The target is the bacterial UPF0310 protein K1X44_03370.

Target sequence: MARHFIGVVSKNHVMRGIDMGIAQVCHGKKSSLLRMKKGDWLCYYSPKISMESNEPLQYFTALGQMVDDIVYQVIESENFKPFRRKVHYEKINEIPIKPFIPLLSFIKNKKSWGYIFRYGLIEIPESDFHLISQAMKNKIDTKGNLGYNNKTIQ

Starting antibody Fv, with heavy chain (HC) and light chain (LC) each numbered sequentially: VH: QVQLVQSGAEVKKPGASVKVSCKASGYTFTNYFISWVRQAPGQGLEWMGWIYPYNGRTSYNQKLQGRVTMTTDTSTSTAYMELRSLRSDDTAVYYCARANFSISFSLDYWGQGTLVTVSS VL: DIVMTQSPDSLAVSLGERATINCKSSQSLALGNGIDQDLTWYQQKPGQPPKLLIYWGSNRASGVPDRFSGSGSGTDFTLTISSLQAEDVAVYYCQSFEDEPLTFGQGTKLEIK

The two are predicted to dock like this:
Amino acid sequence: MARHFIGVVSKNHVMRGIDMGIAQVCHGKKSSLLRMKKGDWLCYYSPKISMESNEPLQYFTALGQMVDDIVYQVIESENFKPFRRKVHYEKINEIPIKPFIPLLSFIKNKKSWGYIFRYGLIEIPESDFHLISQAMKNKIDTKGNLGYNNKTIQ
Amino acid sequence: QVQLVQSGAEVKKPGASVKVSCKASGYTFTNYFISWVRQAPGQGLEWMGWIYPYNGRTSYNQKLQGRVTMTTDTSTSTAYMELRSLRSDDTAVYYCARANFSISFSLDYWGQGTLVTVSS
Amino acid sequence: DIVMTQSPDSLAVSLGERATINCKSSQSLALGNGIDQDLTWYQQKPGQPPKLLIYWGSNRASGVPDRFSGSGSGTDFTLTISSLQAEDVAVYYCQSFEDEPLTFGQGTKLEIK
């Protein structure tokens, strides 16, 4: 009975979350993290590399599973005290979203597909999640970039 | 050793239907789309549609005017493409191909093709 | 719909010489990582099904010889065979999965001069 979510987070914040083994979504809101339970799945969609960038990335950038039901608060700065959860992240390859858009049932309007991601955390059908997660986890059956590789220019 | 093995050549009259099978082996059938592509004699490739064996979802090329139905049987790892109301310009080699989600749905393995001839 | 236009429609190249095939798309195929393109090349030898050659614009599929390379970005793409071999006689197709219906370029027939 695991549920499946997409969190909308810039790639630089995804990378920090992976390093720390945590999820922080929807600008650090507690209520969003409380929607997930132990064993639920989270896939990150990154529209941009960073919040300051105007250049689109538009990739699925991480895949993980909620370790427990604990939501806790941290102090990042005097004016920013976000909530977090522990996540076990899978080893994956980042993949672009655009080829998936005609195939994902939760995207109702294909011409305005980005609209749904303004919500920051969305629950999606298991079959859509399976499509994305298998593509991210599969070993590429070619000699190109197998396993974990950073294809983004720094 | 991914393989896609298609059913044999068919000769049909206009107005009939044809159903081509594509048996997959060497991979987890429900993890990849199956795309159908046809090629008229001396012509280029025409995408017909795809099917997702995981849940049976399909998308069809609108140019086929609703004459195509794609199905799968996951117990036998077999995809099917049925084209109805055949016309002489449906004479072609029909291919099934596996779409690889990890590389933008590139068609990484192809069946051997099935010649369908539609003649009076 | 996305339109994929190949040029030339056919070409003849001497054994050991360089062959160049172009593909243009009606819209940008650039992916957000700044490196990869949503552009695939297929090779179809006479009497055979098509075979995956290049994915993401420049990545060779397994078993594809080093003489094959893909390049280009945005809307203009090139498949290059650096030293043509007899077994390279085929029709070459480009494709994008960016939009439905999925379209192939019209094909470029490569022959030995």

All structures and binding effects described here are computed, and none has been tested by experiment.

## Design 1: HC F101S

HC Phe101, in CDR-H3, rests against target Phe100, Leu131 and Ala135. What F101S produces is tighter predicted binding, and this design becomes the current lead. Serine keeps only the Phe100 contact, but HC Ser102 now packs against target Ala135, and HC Tyr32 hydrogen-bonds to target Asn138. Removing the ring may let its neighbors settle closer.

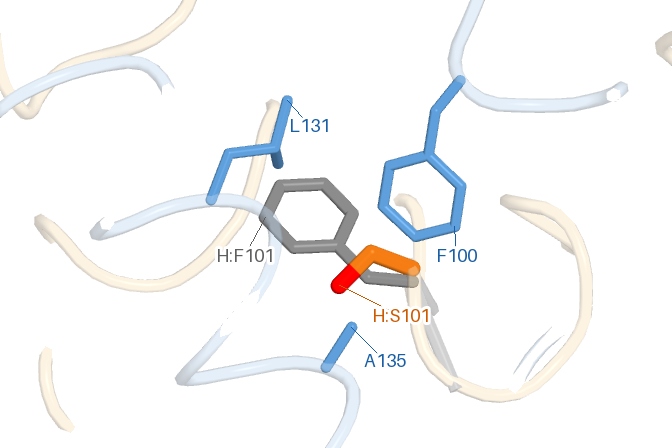
HC F101S, with the old side chain gray, the new one orange, and target Phe100, Leu131 and Ala135 blue. Throughout, dashed lines are the polar contacts of just the one model drawn; the text counts only contacts that most of the models share.

## Design 2: HC Y32F

Y32F removes the hydroxyl from HC Tyr32, the CDR-H1 residue bonded to target Asn138. Our calculations indicate a roughly neutral effect on complex formation, so the current lead stands. The pose shifts and phenylalanine finds no lasting contact, which suggests that the hydrogen bond contributes little.

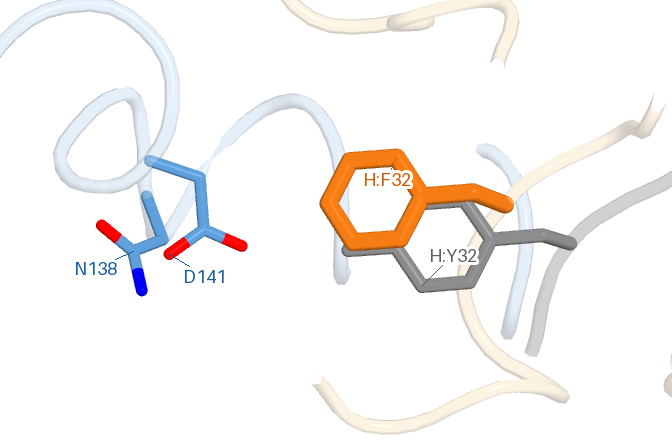
HC Y32F with target Asn138 and Asp141.

## Design 3: LC F97Y

LC Phe97, in CDR-L3, touches target Pro99, Pro102 and Leu103. For the F97Y variant, we'd expect stronger binding than the current lead's, and the substitution is kept. Tyrosine touches only Pro99, but in a shifted pose HC Tyr32 packs against target Asn138 and LC Ser62 meets target Asp141. The benefit may come from this repositioning.

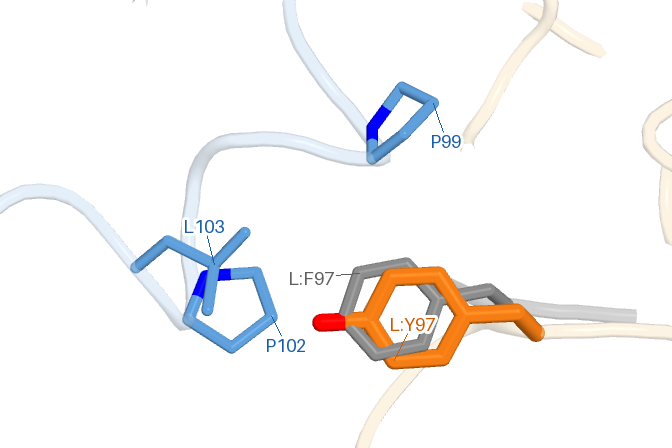
LC F97Y with target Pro99, Pro102 and Leu103.

## Design 4: LC N33D

LC Asn33, in CDR-L1, lies against target Tyr59 and hydrogen-bonds to it. N33D produces essentially unaltered binding in the model and is not adopted. Aspartate stays against Tyr59 without that bond, while its backbone bonds to that of target Leu57. The HC gains bonds to target Asn138 and loses one to Gln134, so gains and losses plausibly cancel.

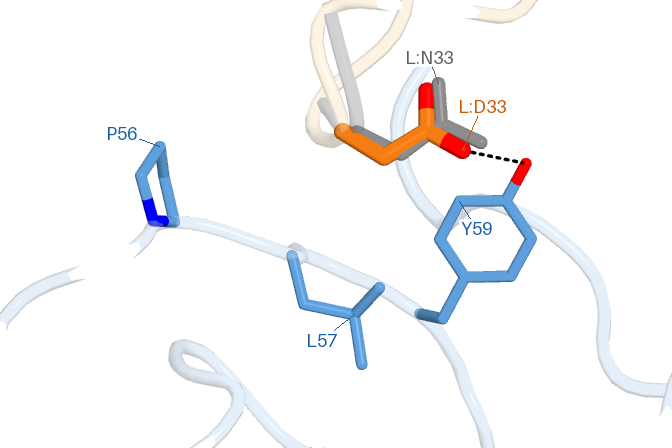
LC N33D with target Pro56, Leu57 and Tyr59.

## Design 5: HC R57E, HC S101K, LC S62I

HC Arg57, in CDR-H2, touches target Leu103 and bonds to its backbone. HC Ser101 contacts target Phe100 and Ala135, and LC Ser62, in CDR-L2, contacts target Asp141. Our calculations indicate that R57E, S101K and S62I together strongly disfavor the complex, and all are dropped.

Glutamate only grazes Leu103, lysine extends to target Leu131 and Gln134, and isoleucine moves to target Thr142 and Lys143. The lost backbone bond or a charge in hydrophobic surroundings could be responsible, but the effects cannot be separated.

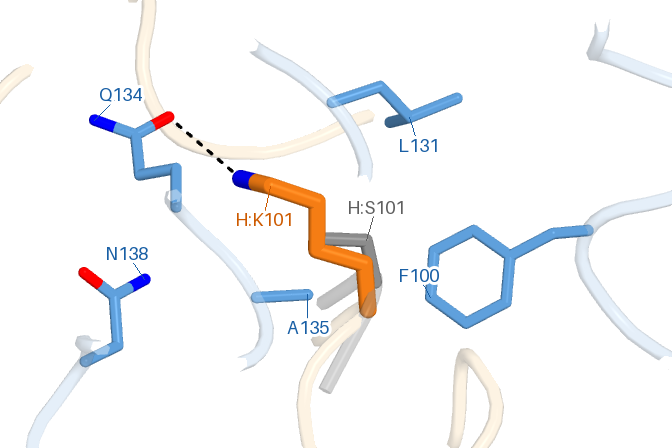
HC S101K with target Phe100, Leu131, Gln134, Ala135 and Asn138.

## Design 6: HC F105P

HC Phe105, in CDR-H3, sits among target Pro99, Phe100, Leu103 and Leu131. We'd expect the F105P variant to bind far more weakly than the current lead, which is retained. Proline reaches only Pro99. It probably leaves the hydrophobic patch poorly covered and may also distort the loop.

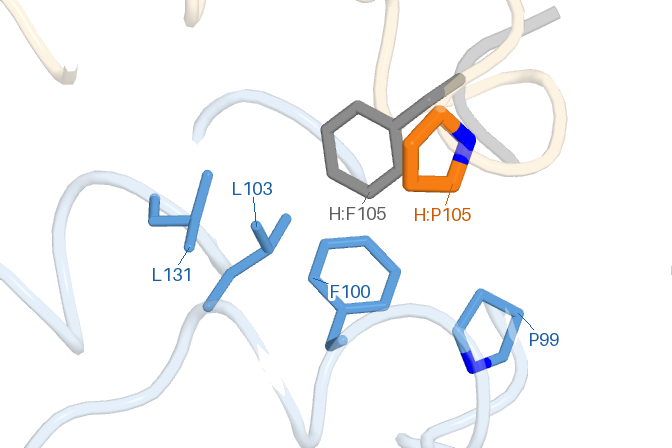
HC F105P with target Pro99, Phe100, Leu103 and Leu131.

## Design 7: HC I103P, HC F105L, LC A30H

F105L replaces the same ring, I103P removes a CDR-H3 isoleucine lying against target Ile140, and A30H changes a CDR-L1 alanine that brushes target Lys98. What the combination produces is much weaker predicted binding, and it is set aside. Neither proline nor histidine holds a contact, while leucine keeps target Pro99, Phe100 and Leu103 but misses Leu131. Poorer CDR-H3 packing is a likely cause, though no substitution is tested alone.

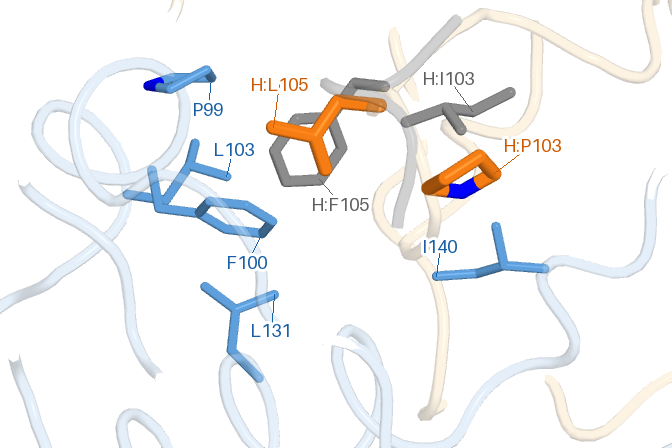
HC F105L and I103P with target Pro99, Phe100, Leu103, Leu131 and Ile140.

## Design 8: HC F105Y

F105Y adds a hydroxyl to the HC ring on the target's hydrophobic patch. Calculations indicate that this greatly disfavors complex formation, so phenylalanine stays. Tyrosine retains target Pro99, Phe100 and Leu103 but loses Leu131, and LC Tyr55 loses its bond to target Thr142. The site seems to lack either room or a polar partner for the hydroxyl.

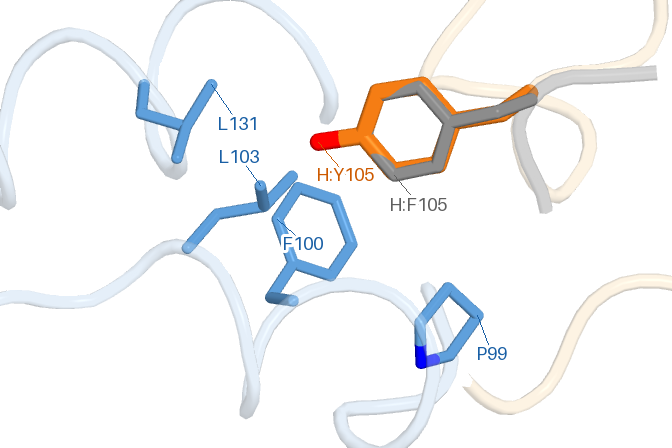
HC F105Y with target Pro99, Phe100, Leu103 and Leu131.

## Design 9: HC Y52V, HC Y54L, LC Y55D

In CDR-H2, HC Tyr52 bonds to target His130 and touches Leu131, while HC Tyr54 bonds to target Glu126 and touches His130. LC Tyr55, in the framework, meets target Ile140 and bonds to Thr142. With Y52V, Y54L and Y55D, we'd expect far weaker binding than the current lead's, and none is kept. The model yields no reliable pose, so new contacts cannot be described. Losing so much aromatic packing and hydrogen bonding at once is presumably too costly.

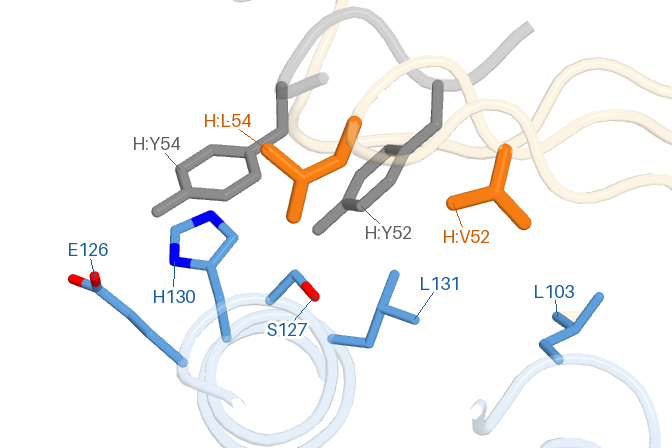
HC Y54L and Y52V with target Leu103, Glu126, Ser127, His130 and Leu131.

## Design 10: LC D99Y

LC Asp99, in CDR-L3, lies against target Pro102. What D99Y produces is weaker modeled binding, and the current lead is unchanged. Tyrosine makes no persistent contact with the target, perhaps because its ring cannot fit where the short aspartate sits.

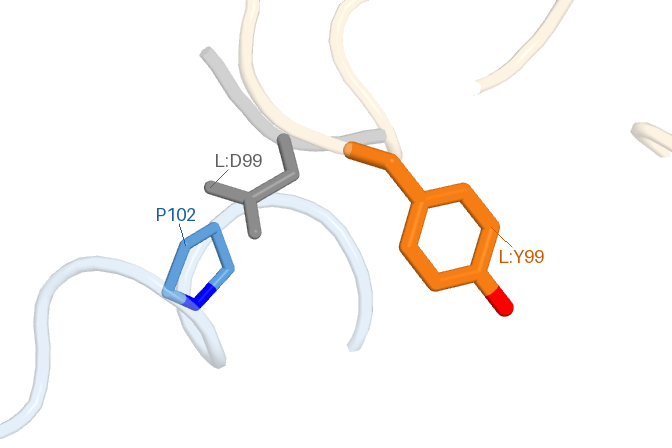
LC D99Y with target Pro102.

## Design 11: HC Y32F, LC D38T, LC P101A

HC Tyr32 rests on target Asn138, LC Asp38 skims target Pro99, and LC Pro101 has no stable target contact. Our calculations indicate that Y32F, D38T and P101A together favor complex formation, and all three enter the current lead.

Their own contacts hardly change, but LC Glu100 now packs against target Pro102 and Leu103. Replacing the adjacent proline may relax CDR-L3. Y32F alone is neutral in an earlier background, which hints at the LC substitutions without establishing the role of either.

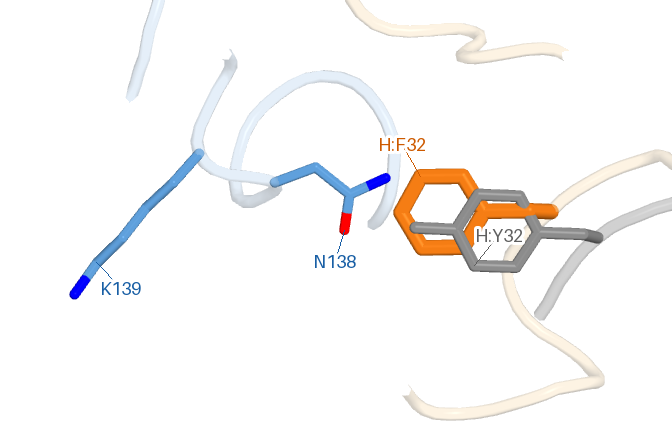
HC Y32F with target Asn138 and Lys139.

## Design 12: HC S102D

HC Ser102, in CDR-H3, hydrogen-bonds to the backbone of target Ala135 and touches Ile140. For S102D, we'd expect much weaker binding than the current lead's, so serine remains. No dependable arrangement of the complex emerges. A charged aspartate cannot donate a hydrogen bond as serine does, and it may be poorly tolerated between a backbone carbonyl and a hydrophobic side chain.

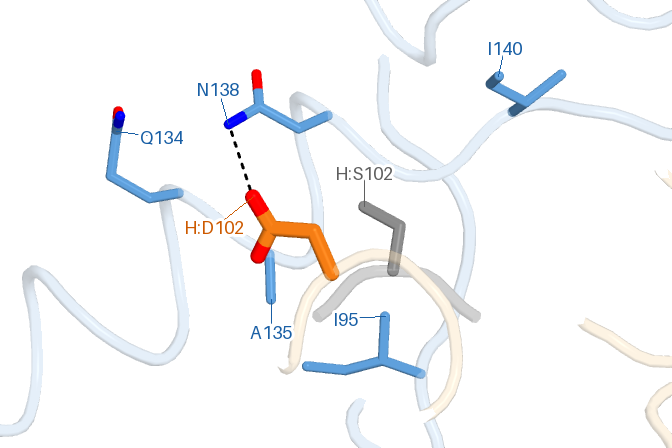
HC S102D with target Ile95, Gln134, Ala135, Asn138 and Ile140.

## Design 13: LC Y97H

In the current lead, LC Tyr97 both touches target Pro99 and bonds to its backbone. Y97H produces weaker predicted binding and is not retained. Histidine keeps the packing but loses the bond, and the pose shifts, drawing HC Ser104 and LC Leu31 off Pro99. Contacts gained with target Leu103 and Pro96 apparently do not compensate. Since tyrosine also outperforms phenylalanine, the reach of its hydroxyl may matter.

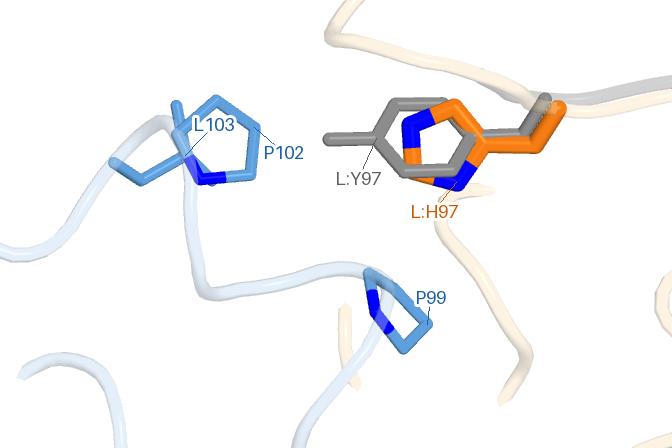
LC Y97H with target Pro99, Pro102 and Leu103.

## Design 14: LC N33L

LC Asn33 now shares a backbone hydrogen bond with target Leu57, besides touching and bonding to Tyr59. Our calculations indicate that N33L disfavors the complex, and asparagine stays. Leucine lies against target Glu55, Pro56 and Leu57 but makes neither bond. Given that aspartate is tolerated, this site appears to prefer a compact polar residue that stays beside Tyr59.

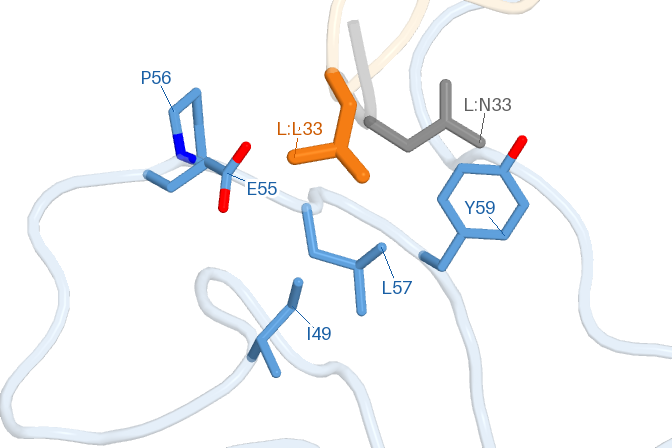
LC N33L with target Ile49, Glu55, Pro56, Leu57 and Tyr59.

## Design 15: HC Y109W

HC Tyr109, in CDR-H3, makes only glancing contact with target Asp141. For the Y109W variant, we'd expect binding on par with that of the current lead, which keeps its place. Tryptophan forms no steady contact, suggesting that the position is peripheral.

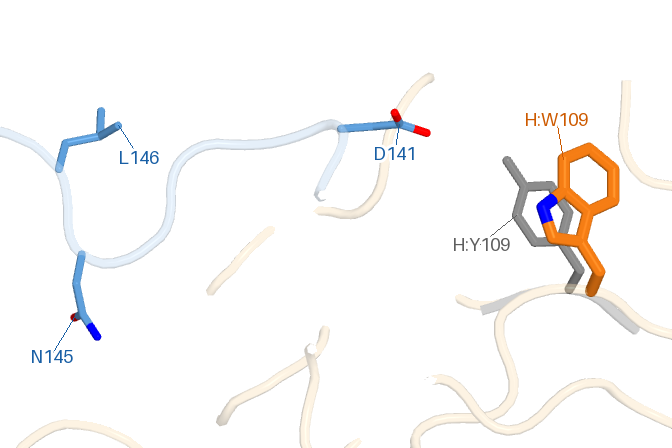
HC Y109W with target Asp141, Asn145 and Leu146.

## Design 16: HC S101R, LC S62Q, LC E100I

HC Ser101 touches target Phe100, LC Ser62 bonds to target Asp141, and LC Glu100 lies against target Pro102 and Leu103. What S101R, S62Q and E100I jointly produce is weaker computed binding, and they are discarded.

Isoleucine preserves glutamate's contacts, but glutamine loses the Asp141 bond. Arginine reaches target Ala135 and bonds to the Leu131 backbone, while HC Phe105 loses target Phe100 and HC Ser104 loses target Pro99. Crowding at HC 101 would fit the phenylalanine and lysine results, although this design does not isolate it.

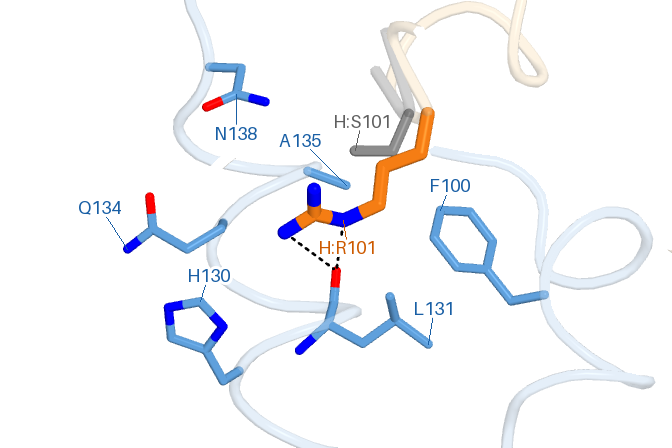
HC S101R with target Phe100, His130, Leu131, Gln134, Ala135 and Asn138.

## The final design

The best design is design 11, which carries HC Y32F and F101S with LC D38T, F97Y and P101A. It is predicted to bind far better than the starting antibody, and its interface is modeled with confidence.

Final sequence: VH: QVQLVQSGAEVKKPGASVKVSCKASGYTFTNFFISWVRQAPGQGLEWMGWIYPYNGRTSYNQKLQGRVTMTTDTSTSTAYMELRSLRSDDTAVYYCARANSSISFSLDYWGQGTLVTVSS VL: DIVMTQSPDSLAVSLGERATINCKSSQSLALGNGIDQTLTWYQQKPGQPPKLLIYWGSNRASGVPDRFSGSGSGTDFTLTISSLQAEDVAVYYCQSYEDEALTFGQGTKLEIK

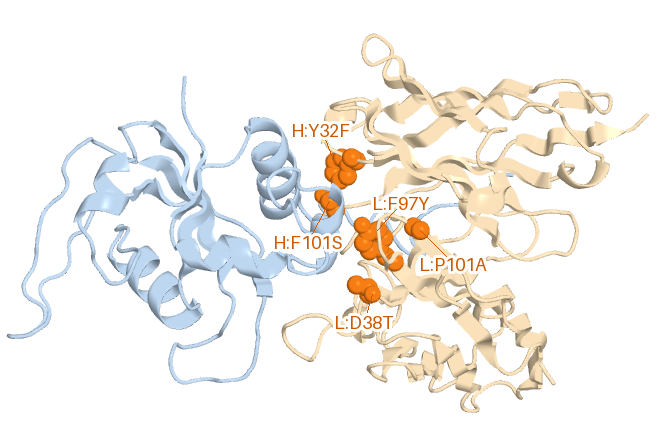
The whole final complex, with the target pale blue, the binder pale orange, and side chains that differ from the start as orange spheres.

The predictions favor phenylalanine at HC 105, covering target Pro99, Phe100 and Leu103. Nearby they favor small side chains: serine at HC 101, and serine at HC 102 to bond with the backbone of target Ala135. Tyrosine suits LC 97 beside target Pro99, and asparagine or aspartate suits LC 33 beside target Tyr59. HC Tyr52, Tyr54 and Arg57 and LC Tyr55 and Ser62 also appear worth preserving, though that evidence comes only from combined substitutions, as does the support for HC Phe32, LC Thr38 and LC Ala101.

The models argue against proline or even tyrosine at HC 105, aspartate at HC 102, leucine at LC 33, histidine at LC 97, tyrosine at LC 99 and, probably, bulk at HC 101. Overall, they favor a closely fitted hydrophobic center bordered by well-placed hydrogen bonds, with each side chain leaving its neighbors room to reach the target.